Mutating a minibinder against a KH domain protein

The target is a eukaryotic protein containing a K homology (KH) domain, a fold known for binding RNA. The site combines a greasy helix face, the target's N-terminal strand, and a neighboring helix and sheet that display several positive charges.

Target sequence: MEIVENNQEQIKNNQQENLEIEDQKVNKDFDGEGFEENQDTNIVLEKIDQFSKNIEISQQEENKKKYELRRIPIPPHRMTPLRNSWEKIVTTIVENLKLQIRMNTKRKSIEIKTSDFTEENNAISRATDFLKAFCLGFELNDAVALLRLDDLYIETFEIKDVKNLHGDHLSRCIGRISGEKGKTKFAIENATRTRICLADQKVHLLGSYANIKQARDAICALILGSPPGKVYSSLRYISKRYTEKF

The starting minibinder, 63 residues long: DDDELFDNLVGILLLPDGSWIEFYNDNGELKAIYHSADPDDEPEEVSIEEAIKIYKEKKKEHR

Structure prediction before any mutation:
Amino acid sequence: MEIVENNQEQIKNNQQENLEIEDQKVNKDFDGEGFEENQDTNIVLEKIDQFSKNIEISQQEENKKKYELRRIPIPPHRMTPLRNSWEKIVTTIVENLKLQIRMNTKRKSIEIKTSDFTEENNAISRATDFLKAFCLGFELNDAVALLRLDDLYIETFEIKDVKNLHGDHLSRCIGRISGEKGKTKFAIENATRTRICLADQKVHLLGSYANIKQARDAICALILGSPPGKVYSSLRYISKRYTEKF
Amino acid sequence: DDDELFDNLVGILLLPDGSWIEFYNDNGELKAIYHSADPDDEPEEVSIEEAIKIYKEKKKEHR
């Protein structure tokens, strides 16, 4: 499908920035800048020719397949991270799921739909989970795991559902979950094999169901006032018993 | 209509500065929309010739 070709051509263009000067026919302007412009012109013209051919193919198709379309709203604070990572996100969706993807800047949403090459029945759902994870605040590399693995989930809970906190007390609670330079958060992530995202006074957890439960319990203990050392000891004890279960 | 644009999308050209150009089928004619790297700018319909210029300029600037 066209999005797949576009992504591959963009990657190809980046690699071709180190192009050779082997064309015998061409250059009255042997200055390096003129040569580079001729290569860029040839690349874009080839892509446009392919787009024109895709119009012809599309017009010849009887479009009998129903296309499944989904829109994912982009939170305003995630628009810049999304734009900075857009090439990688498009490439990832197209290569892993063979979906069509577009950023609708007017609606401020990501649009995905099935293509003629989409093979998986749940491709739209998996892409939605991945894109929502990125929009929640997870790093792209962490969110990609949702596309590779079937047993990963995201669970969200609000700090207020564990303990009703406001103002400075809420801020200190968030600071306790993160710890100095994020060390507490990182320790919980490593011990439970999860990823933790703190945003809008909510806690988002990415991982397997069992691992999320352990991470949630640890974070809830911190919210309720348990010192980090006690929480770490509890995680090590549970992890030790789990591995000794055989 | 934005919904019809996605239905008629035939290609996207991603540019090094984070801008991109969408190419779509308008009743058999290839047309282009430029999305600048500045999120405050509105998307702009451009001719195919202007799309080629934009691509070349962005590639030259990136070097």
């Amino acid at each position: 499908m066209e999005i797949v070709e576009n992504n591959q051509e963009q990657i190809k263009n980046n690699q071709q920035e180190n192009l050779e000067i082997e064309d015998q026919k061409v250059n009255k302007d042997f200055d390096g800048e003129g040569f580079e412009e001729n290569q860029d012109t040839n690349i874009v013209l080839e892509k446009i020719d392919q787009f024109s051919k895709n119009i012809e193919i599309s017009q010849q198709e009887e479009n009998k397949k129903k296309y499944e379309l989904r829109r994912i709203p982009i939170p305003p604070h995630r628009m810049t991270p999304l734009r900075n990572s857009w090439e990688k996100i498009v490439t990832t969706i197209v290569e892993n799921l063979k979906l069509q993807i577009r950023m609708n800047t007017k609606r401020k949403s990501i649009e995905i739909k099935t293509s003629d090459f989409t093979e998986e029945n749940n491709a739209i759902s998996r892409a939605t989970d991945f894109l929502k994870a990125f929009c929640l605040g997870f790093e792209l590399n962490d969110a990609v795991a949702l596309l590779r693995l079937d047993d990963l989930y995201i669970e969200t809970f609000e700090i207020k559902d564990v303990k009703n906190l406001h103002g400075d007390h809420l801020s200190r609670c968030i600071g306790r979950i993160s710890g100095e330079k994020g060390k507490t958060k990182f320790a919980i992530e490593n011990a439970t094999r999860t990823r933790i995202c703190l945003a809008d006074q909510k806690v988002h957890l990415l991982g397997s169901y069992a691992n999320i439960k352990q991470a949630r319990d640890a974070i809830c203990a911190l919210i309720l006032g348990s010192p980090p050392g006690k929480v770490y000891s509890s995680l090590r004890y549970i992890s030790k018993r789990y591995t000794e279960k055989f | 209509d934005d919904d019809e644009l996605f239905d008629n999308l035939v290609g996207i050209l991603l540019l090094p500065d984070g801008s991109w150009i969408e190419f779509y089928n308008d009743n058999g004619e290839l047309k282009a929309i430029y999305h600048s790297a500045d999120p405050d700018d509105e998307p702009e319909e451009v001719s195919i010739e202007e799309a080629i210029k934009i691509y070349k300029e962005k590639k030259k600037e990136h070097r």

At the outset, binder F6 lies on the target's sheet, while binder D2, D3, D7 and E22 form salt bridges nearby. Binder V10, F23 and L30 cover the helix face formed by target I48, F51 and I55.

All structures and outcomes here are calculated, with nothing measured. Each mutant is compared with the reference, the best design so far, and mutations always refer to the binder.

What does E22V do in the binder's second strand? Prediction: the mutant ranks lower. Glutamate rests against target R102 and forms a salt bridge with it, whereas the valine mutant has no reliable pose. Losing that charge pair is the likely cost.

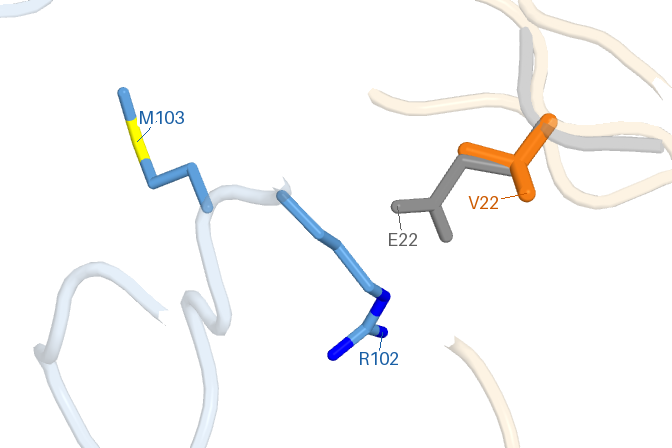
E22V by target R102 and M103, with the old side chain gray, the new one orange and target residues blue. Only one of the repeated predictions is pictured each time, with dashes for its possible hydrogen bonds; some don't hold up in repeat predictions, and the text doesn't count them.

How does I52L fare in the second helix? Prediction: the ranking is about level, so isoleucine stays. Isoleucine touches target V44 and I48, while leucine meets T41 in a shifted pose that loses some other contacts, including binder D2's salt bridge to target R102. Either branched shape seems acceptable.

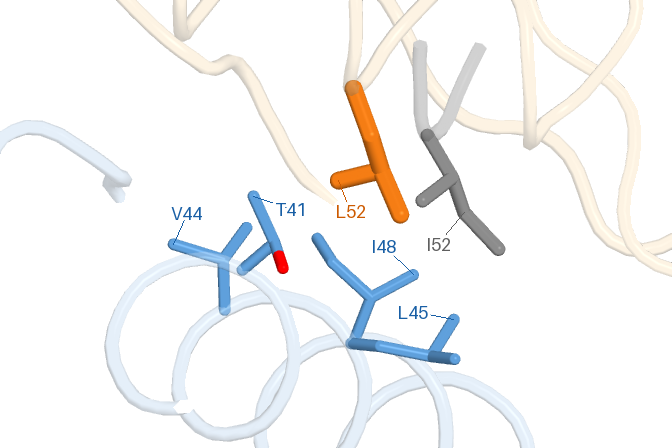
I52L with target T41, V44, L45 and I48.

What about L30S in the third strand? Prediction: the calculation has no clear preference, and the reference stands. Serine gives up leucine's contacts with target F51 and I55. The binder shifts, its Y24 hydrogen-bonding to target R102 and its I52 reaching target T41 and L45, which may offset losses here and elsewhere.

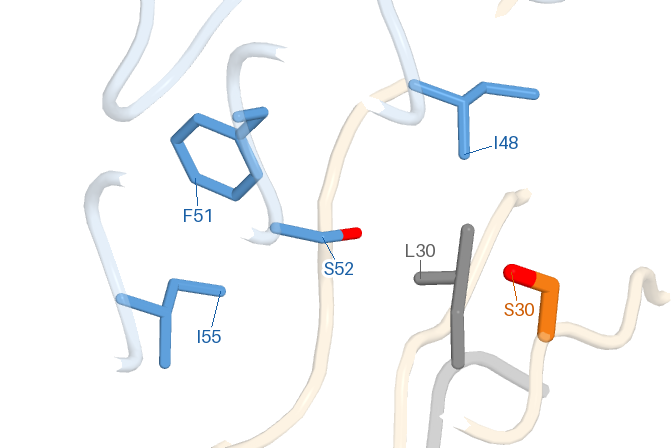
L30S beside target I48, F51, S52 and I55.

What happens when G18K adds a side chain to the second strand? Prediction: it outperforms the reference in silico and takes its place. Glycine has no consistent partner, but lysine is long enough to lie against target N84, which plausibly helps. Binder I52 also gains target L45, while binder D2 loses its salt bridge to target R102.

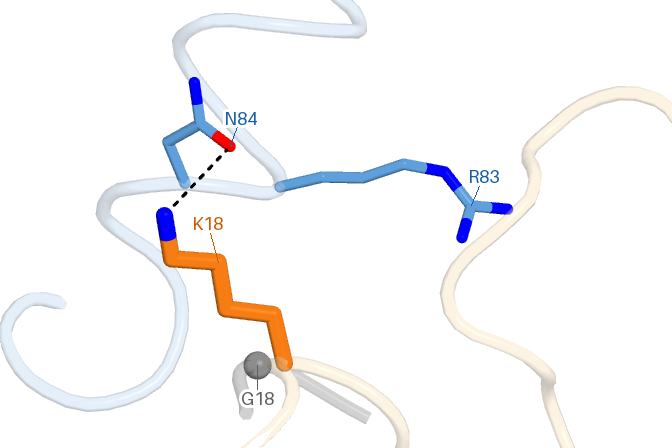
G18K near target R83 and N84.

How does the first strand respond to L13Y? Prediction: the calculation strongly disfavors it. Leucine nestles against target I3 and V44, and with tyrosine the binder cannot be placed confidently. A rigid ring with a polar tip may fit poorly between these hydrophobic neighbors.

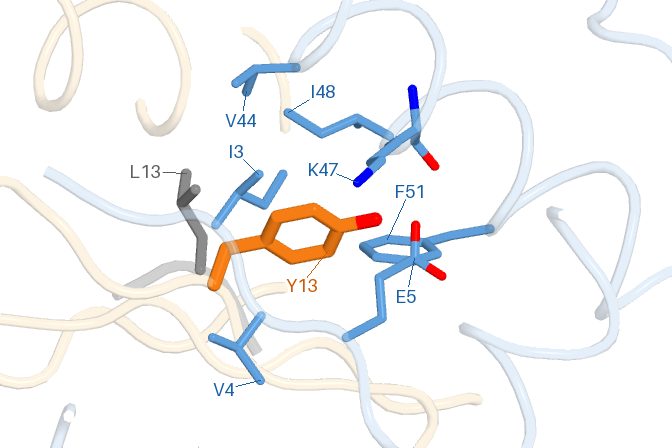
L13Y among target I3, V44, K47 and I48.

What does K56M do in the second helix? Prediction: it underperforms in silico. Lysine only grazes target T41, yet swapping it for uncharged methionine leaves the pose uncertain. So faint a contact does not explain the result.

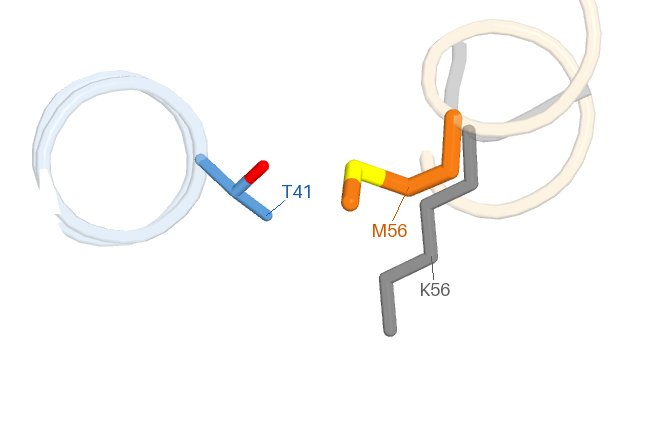
K56M next to target T41.

And Y24I, in the second strand? Prediction: this mutant ranks far lower. Tyrosine just brushes target I55, and the isoleucine mutant finds no dependable placement. The ring may support the binder's own fold, though the contacts cannot establish that.

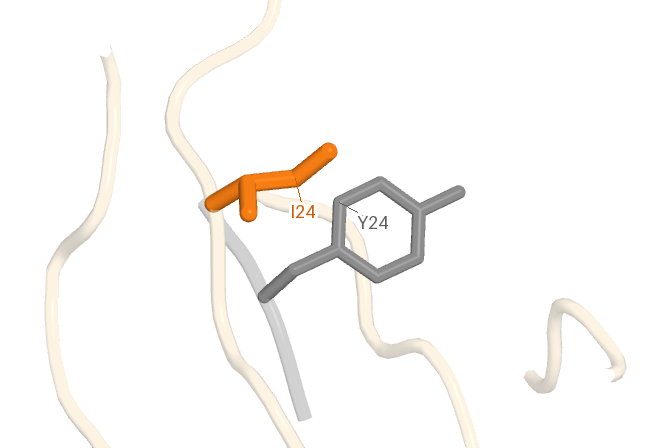
Y24I, with no target residue close enough to draw.

What comes of L14Q in the first strand? Prediction: it is expected to destabilize the complex greatly. Leucine sits against target E87 and V90, while glutamine yields no trustworthy pose. The two are similar in size, so the polar amide is the likely problem beside the target's valine.

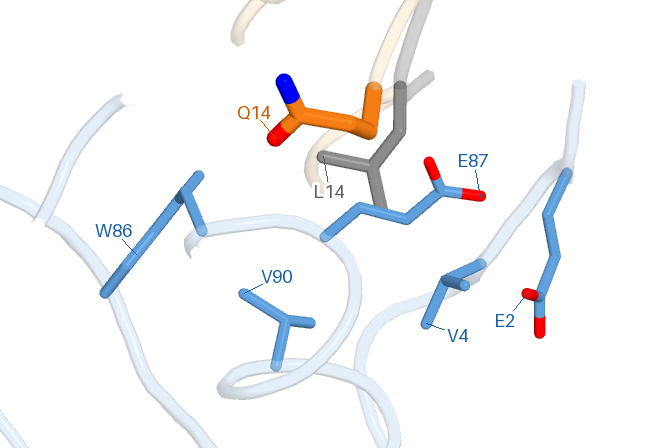
L14Q with target W86, E87 and V90.

Where does N25L, in the second strand, rank? Prediction: far below the reference. Asparagine lies against target I55. Leucine might look like a natural partner for isoleucine, but the modelled complex becomes unreliable, for reasons the contacts do not reveal.

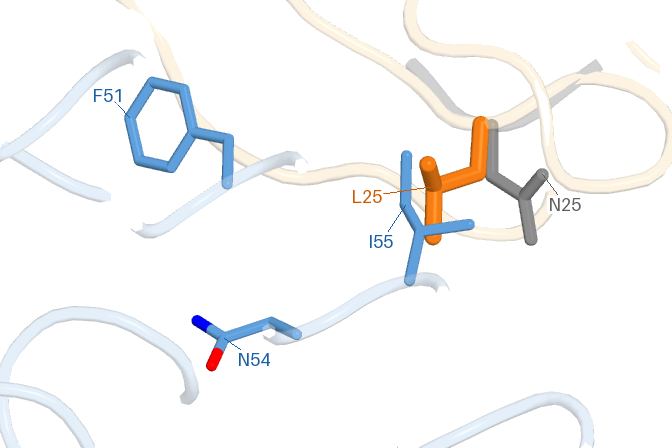
N25L beside target F51, N54 and I55.

How does E22V fare now that the binder carries K18? Prediction: it is disfavored again, this time heavily. Glutamate still pairs with target R102 in the reference, and valine again leaves the pose unresolved. Both results suggest that a short, neutral side chain cannot replace this acid.

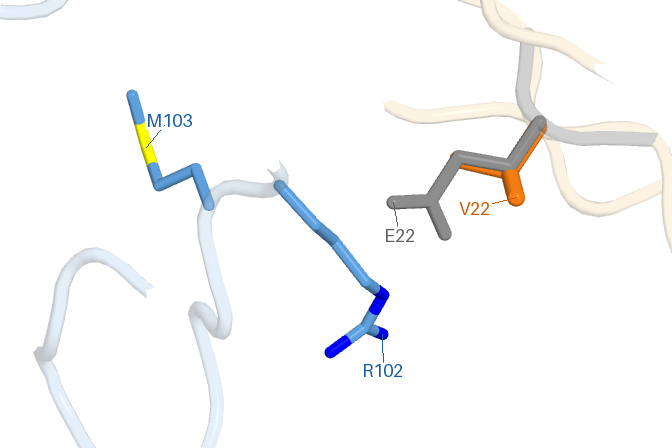
E22V alongside target R102 and M103.

What does I52W do to the second helix? Prediction: the mutant badly underperforms in silico. Isoleucine now contacts target L45, and no convincing pose emerges with tryptophan. Since leucine is tolerated in the starting design, bulk is the probable obstacle.

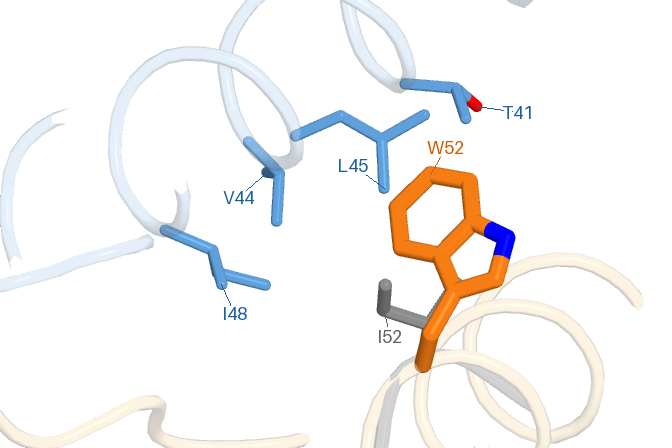
I52W with target T41, V44, L45 and I48.

What is the effect of D38G, in a binder loop? Prediction: it ranks lower. Aspartate has no lasting target contact, so the interface offers no direct explanation for the mutant's uncertain pose. Glycine might loosen the loop that brings binder S36 and P39 to target R83.

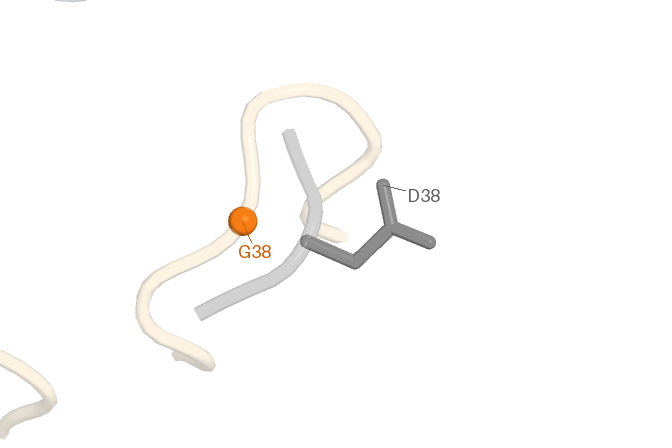
D38G, with no target residue within drawing range.

How about I12W in the first strand? Prediction: the calculation disfavors it by a wide margin. Isoleucine lightly touches target V4, N6 and I101, and the tryptophan mutant has no settled placement. Light contact apparently need not mean room for a double ring.

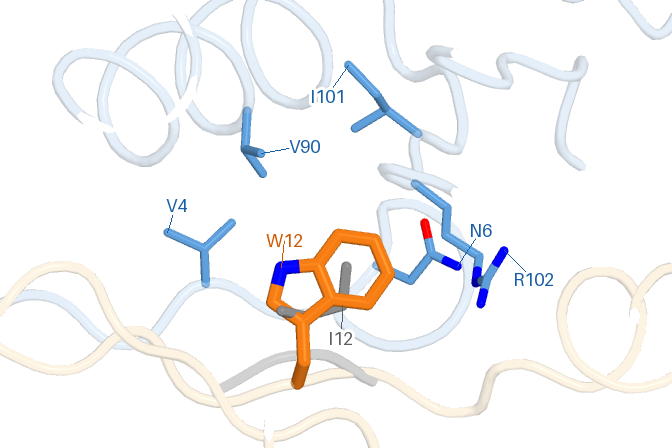
I12W among target V4, N6, V90 and I101.

What does L14F do in the same strand? Prediction: it ranks far higher and becomes the reference. Phenylalanine keeps leucine's contacts with target E87 and V90 and adds W86, although binder E22 stops packing against target R102. Together with L14Q, this suggests a nonpolar patch that rewards an aromatic partner for its tryptophan.

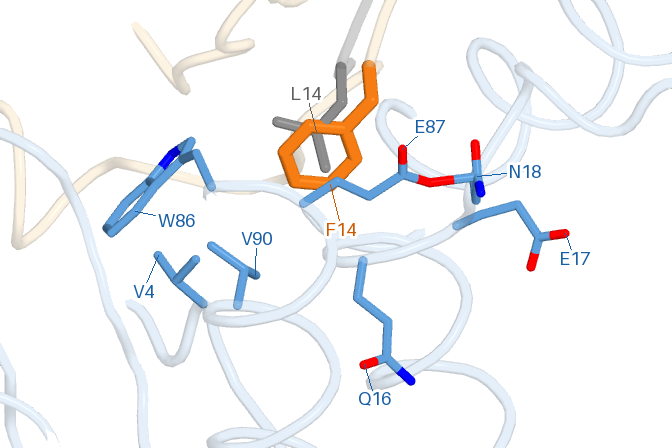
L14F beside target V4, W86, E87 and V90.

And V10L, also in the first strand? Prediction: it is computed to stabilize the complex, and joins K18 and F14 in the reference. Like valine, leucine touches target F51 and I55, but its backbone also hydrogen-bonds to the backbone of target N6. The longer side chain may let the two main chains align better.

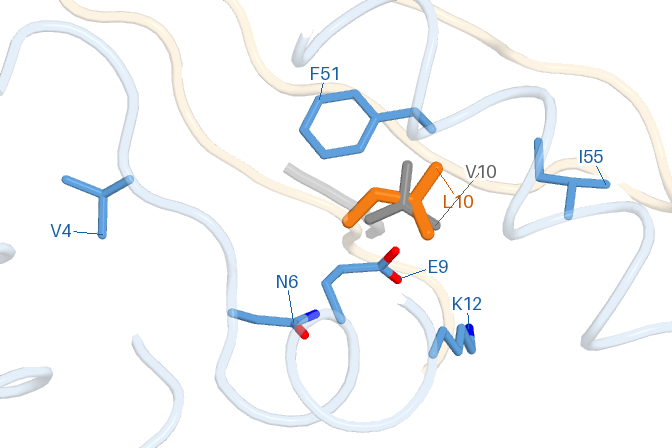
V10L with target N6, F51 and I55.

What follows from L30F in the third strand? Prediction: the mutant sharply underperforms in silico. Leucine rests on target F51 and I55, while phenylalanine leaves the binder's position in doubt. With serine tolerated earlier, overfilling this space seems costlier than underfilling it.

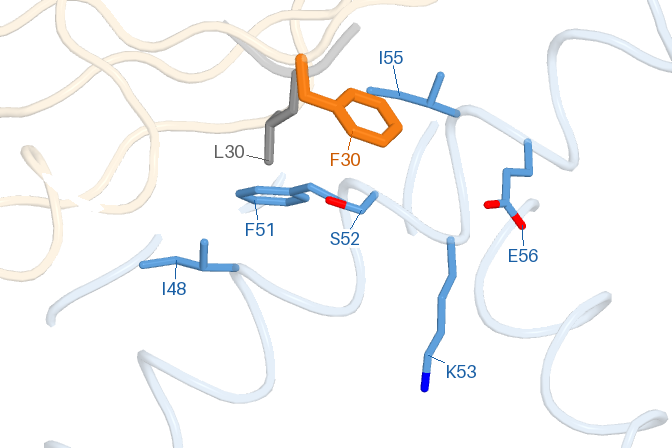
L30F near target I48, F51, S52 and I55.

How does L10Y fare in the first strand? Prediction: it ranks much lower. Leucine provides the packing on target F51 and I55 and the backbone bond to N6, whereas tyrosine gives no credible pose. Its larger, more polar side chain may push the backbones apart.

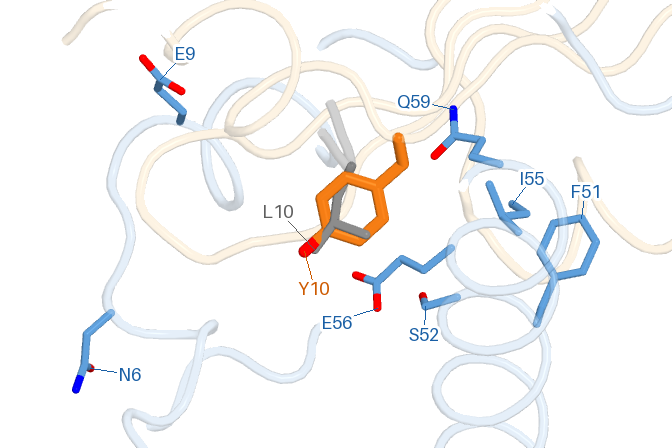
L10Y alongside target N6, F51, I55 and Q59.

What does Y55N do in the second helix? Prediction: it is strongly disfavored by the calculation. Tyrosine hydrogen-bonds to target E2 and lies against E2, T41 and V44, while the shorter asparagine holds none of these. The pose shifts and binder L10 loses its backbone bond to target N6, suggesting that tyrosine helps position the wider interface.

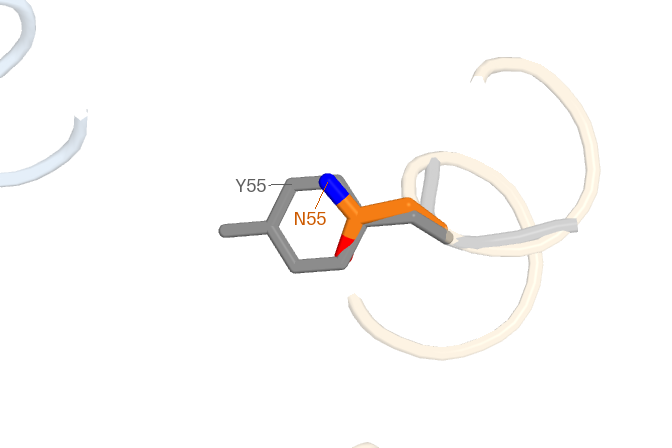
Y55N, with no target residue near enough to show.

The best design overall is V10L+L14F+G18K, which ranks far higher than the start and has a confidently predicted interface.

Its sequence: DDDELFDNLLGILFLPDKSWIEFYNDNGELKAIYHSADPDDEPEEVSIEEAIKIYKEKKKEHR

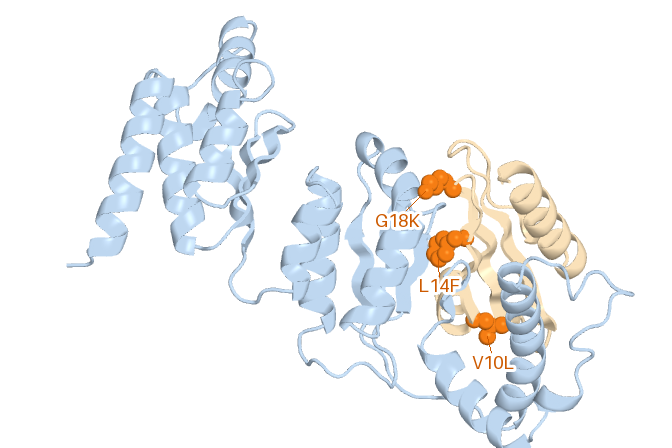
The whole final complex, with the target pale blue, the binder pale orange and the side chains of V10L+L14F+G18K as orange spheres.

The predictions favor a binder whose first strand pairs with the target's N-terminal segment, through backbone bonds from binder L10, I12 and F14 to target N6, V4 and E2. Along that strand they prefer leucine at 10 for target F51 and I55, aliphatic residues at 12 and 13, and phenylalanine at 14 for target W86 and V90.

Elsewhere on the binder, they favor lysine at 18 reaching target N84 and tyrosine at 55 against target E2, T41 and V44. They also favor keeping binder Y24, which now hydrogen-bonds to target R102, along with binder E22, N25, D38 and K56, whose value the final contacts do not fully explain. The binder's aromatic F6, W20 and F23 and acidic D2, D3 and D7 supply much of the remaining modelled interface, though no mutant tests them.

The changes to avoid, by these calculations, are bulky rings at binder positions 10, 12, 13, 30 and 52, a polar amide at 14 or 55, and trading the acid at 22 for valine. Among the positions tried, only 14 rewards a new aromatic ring.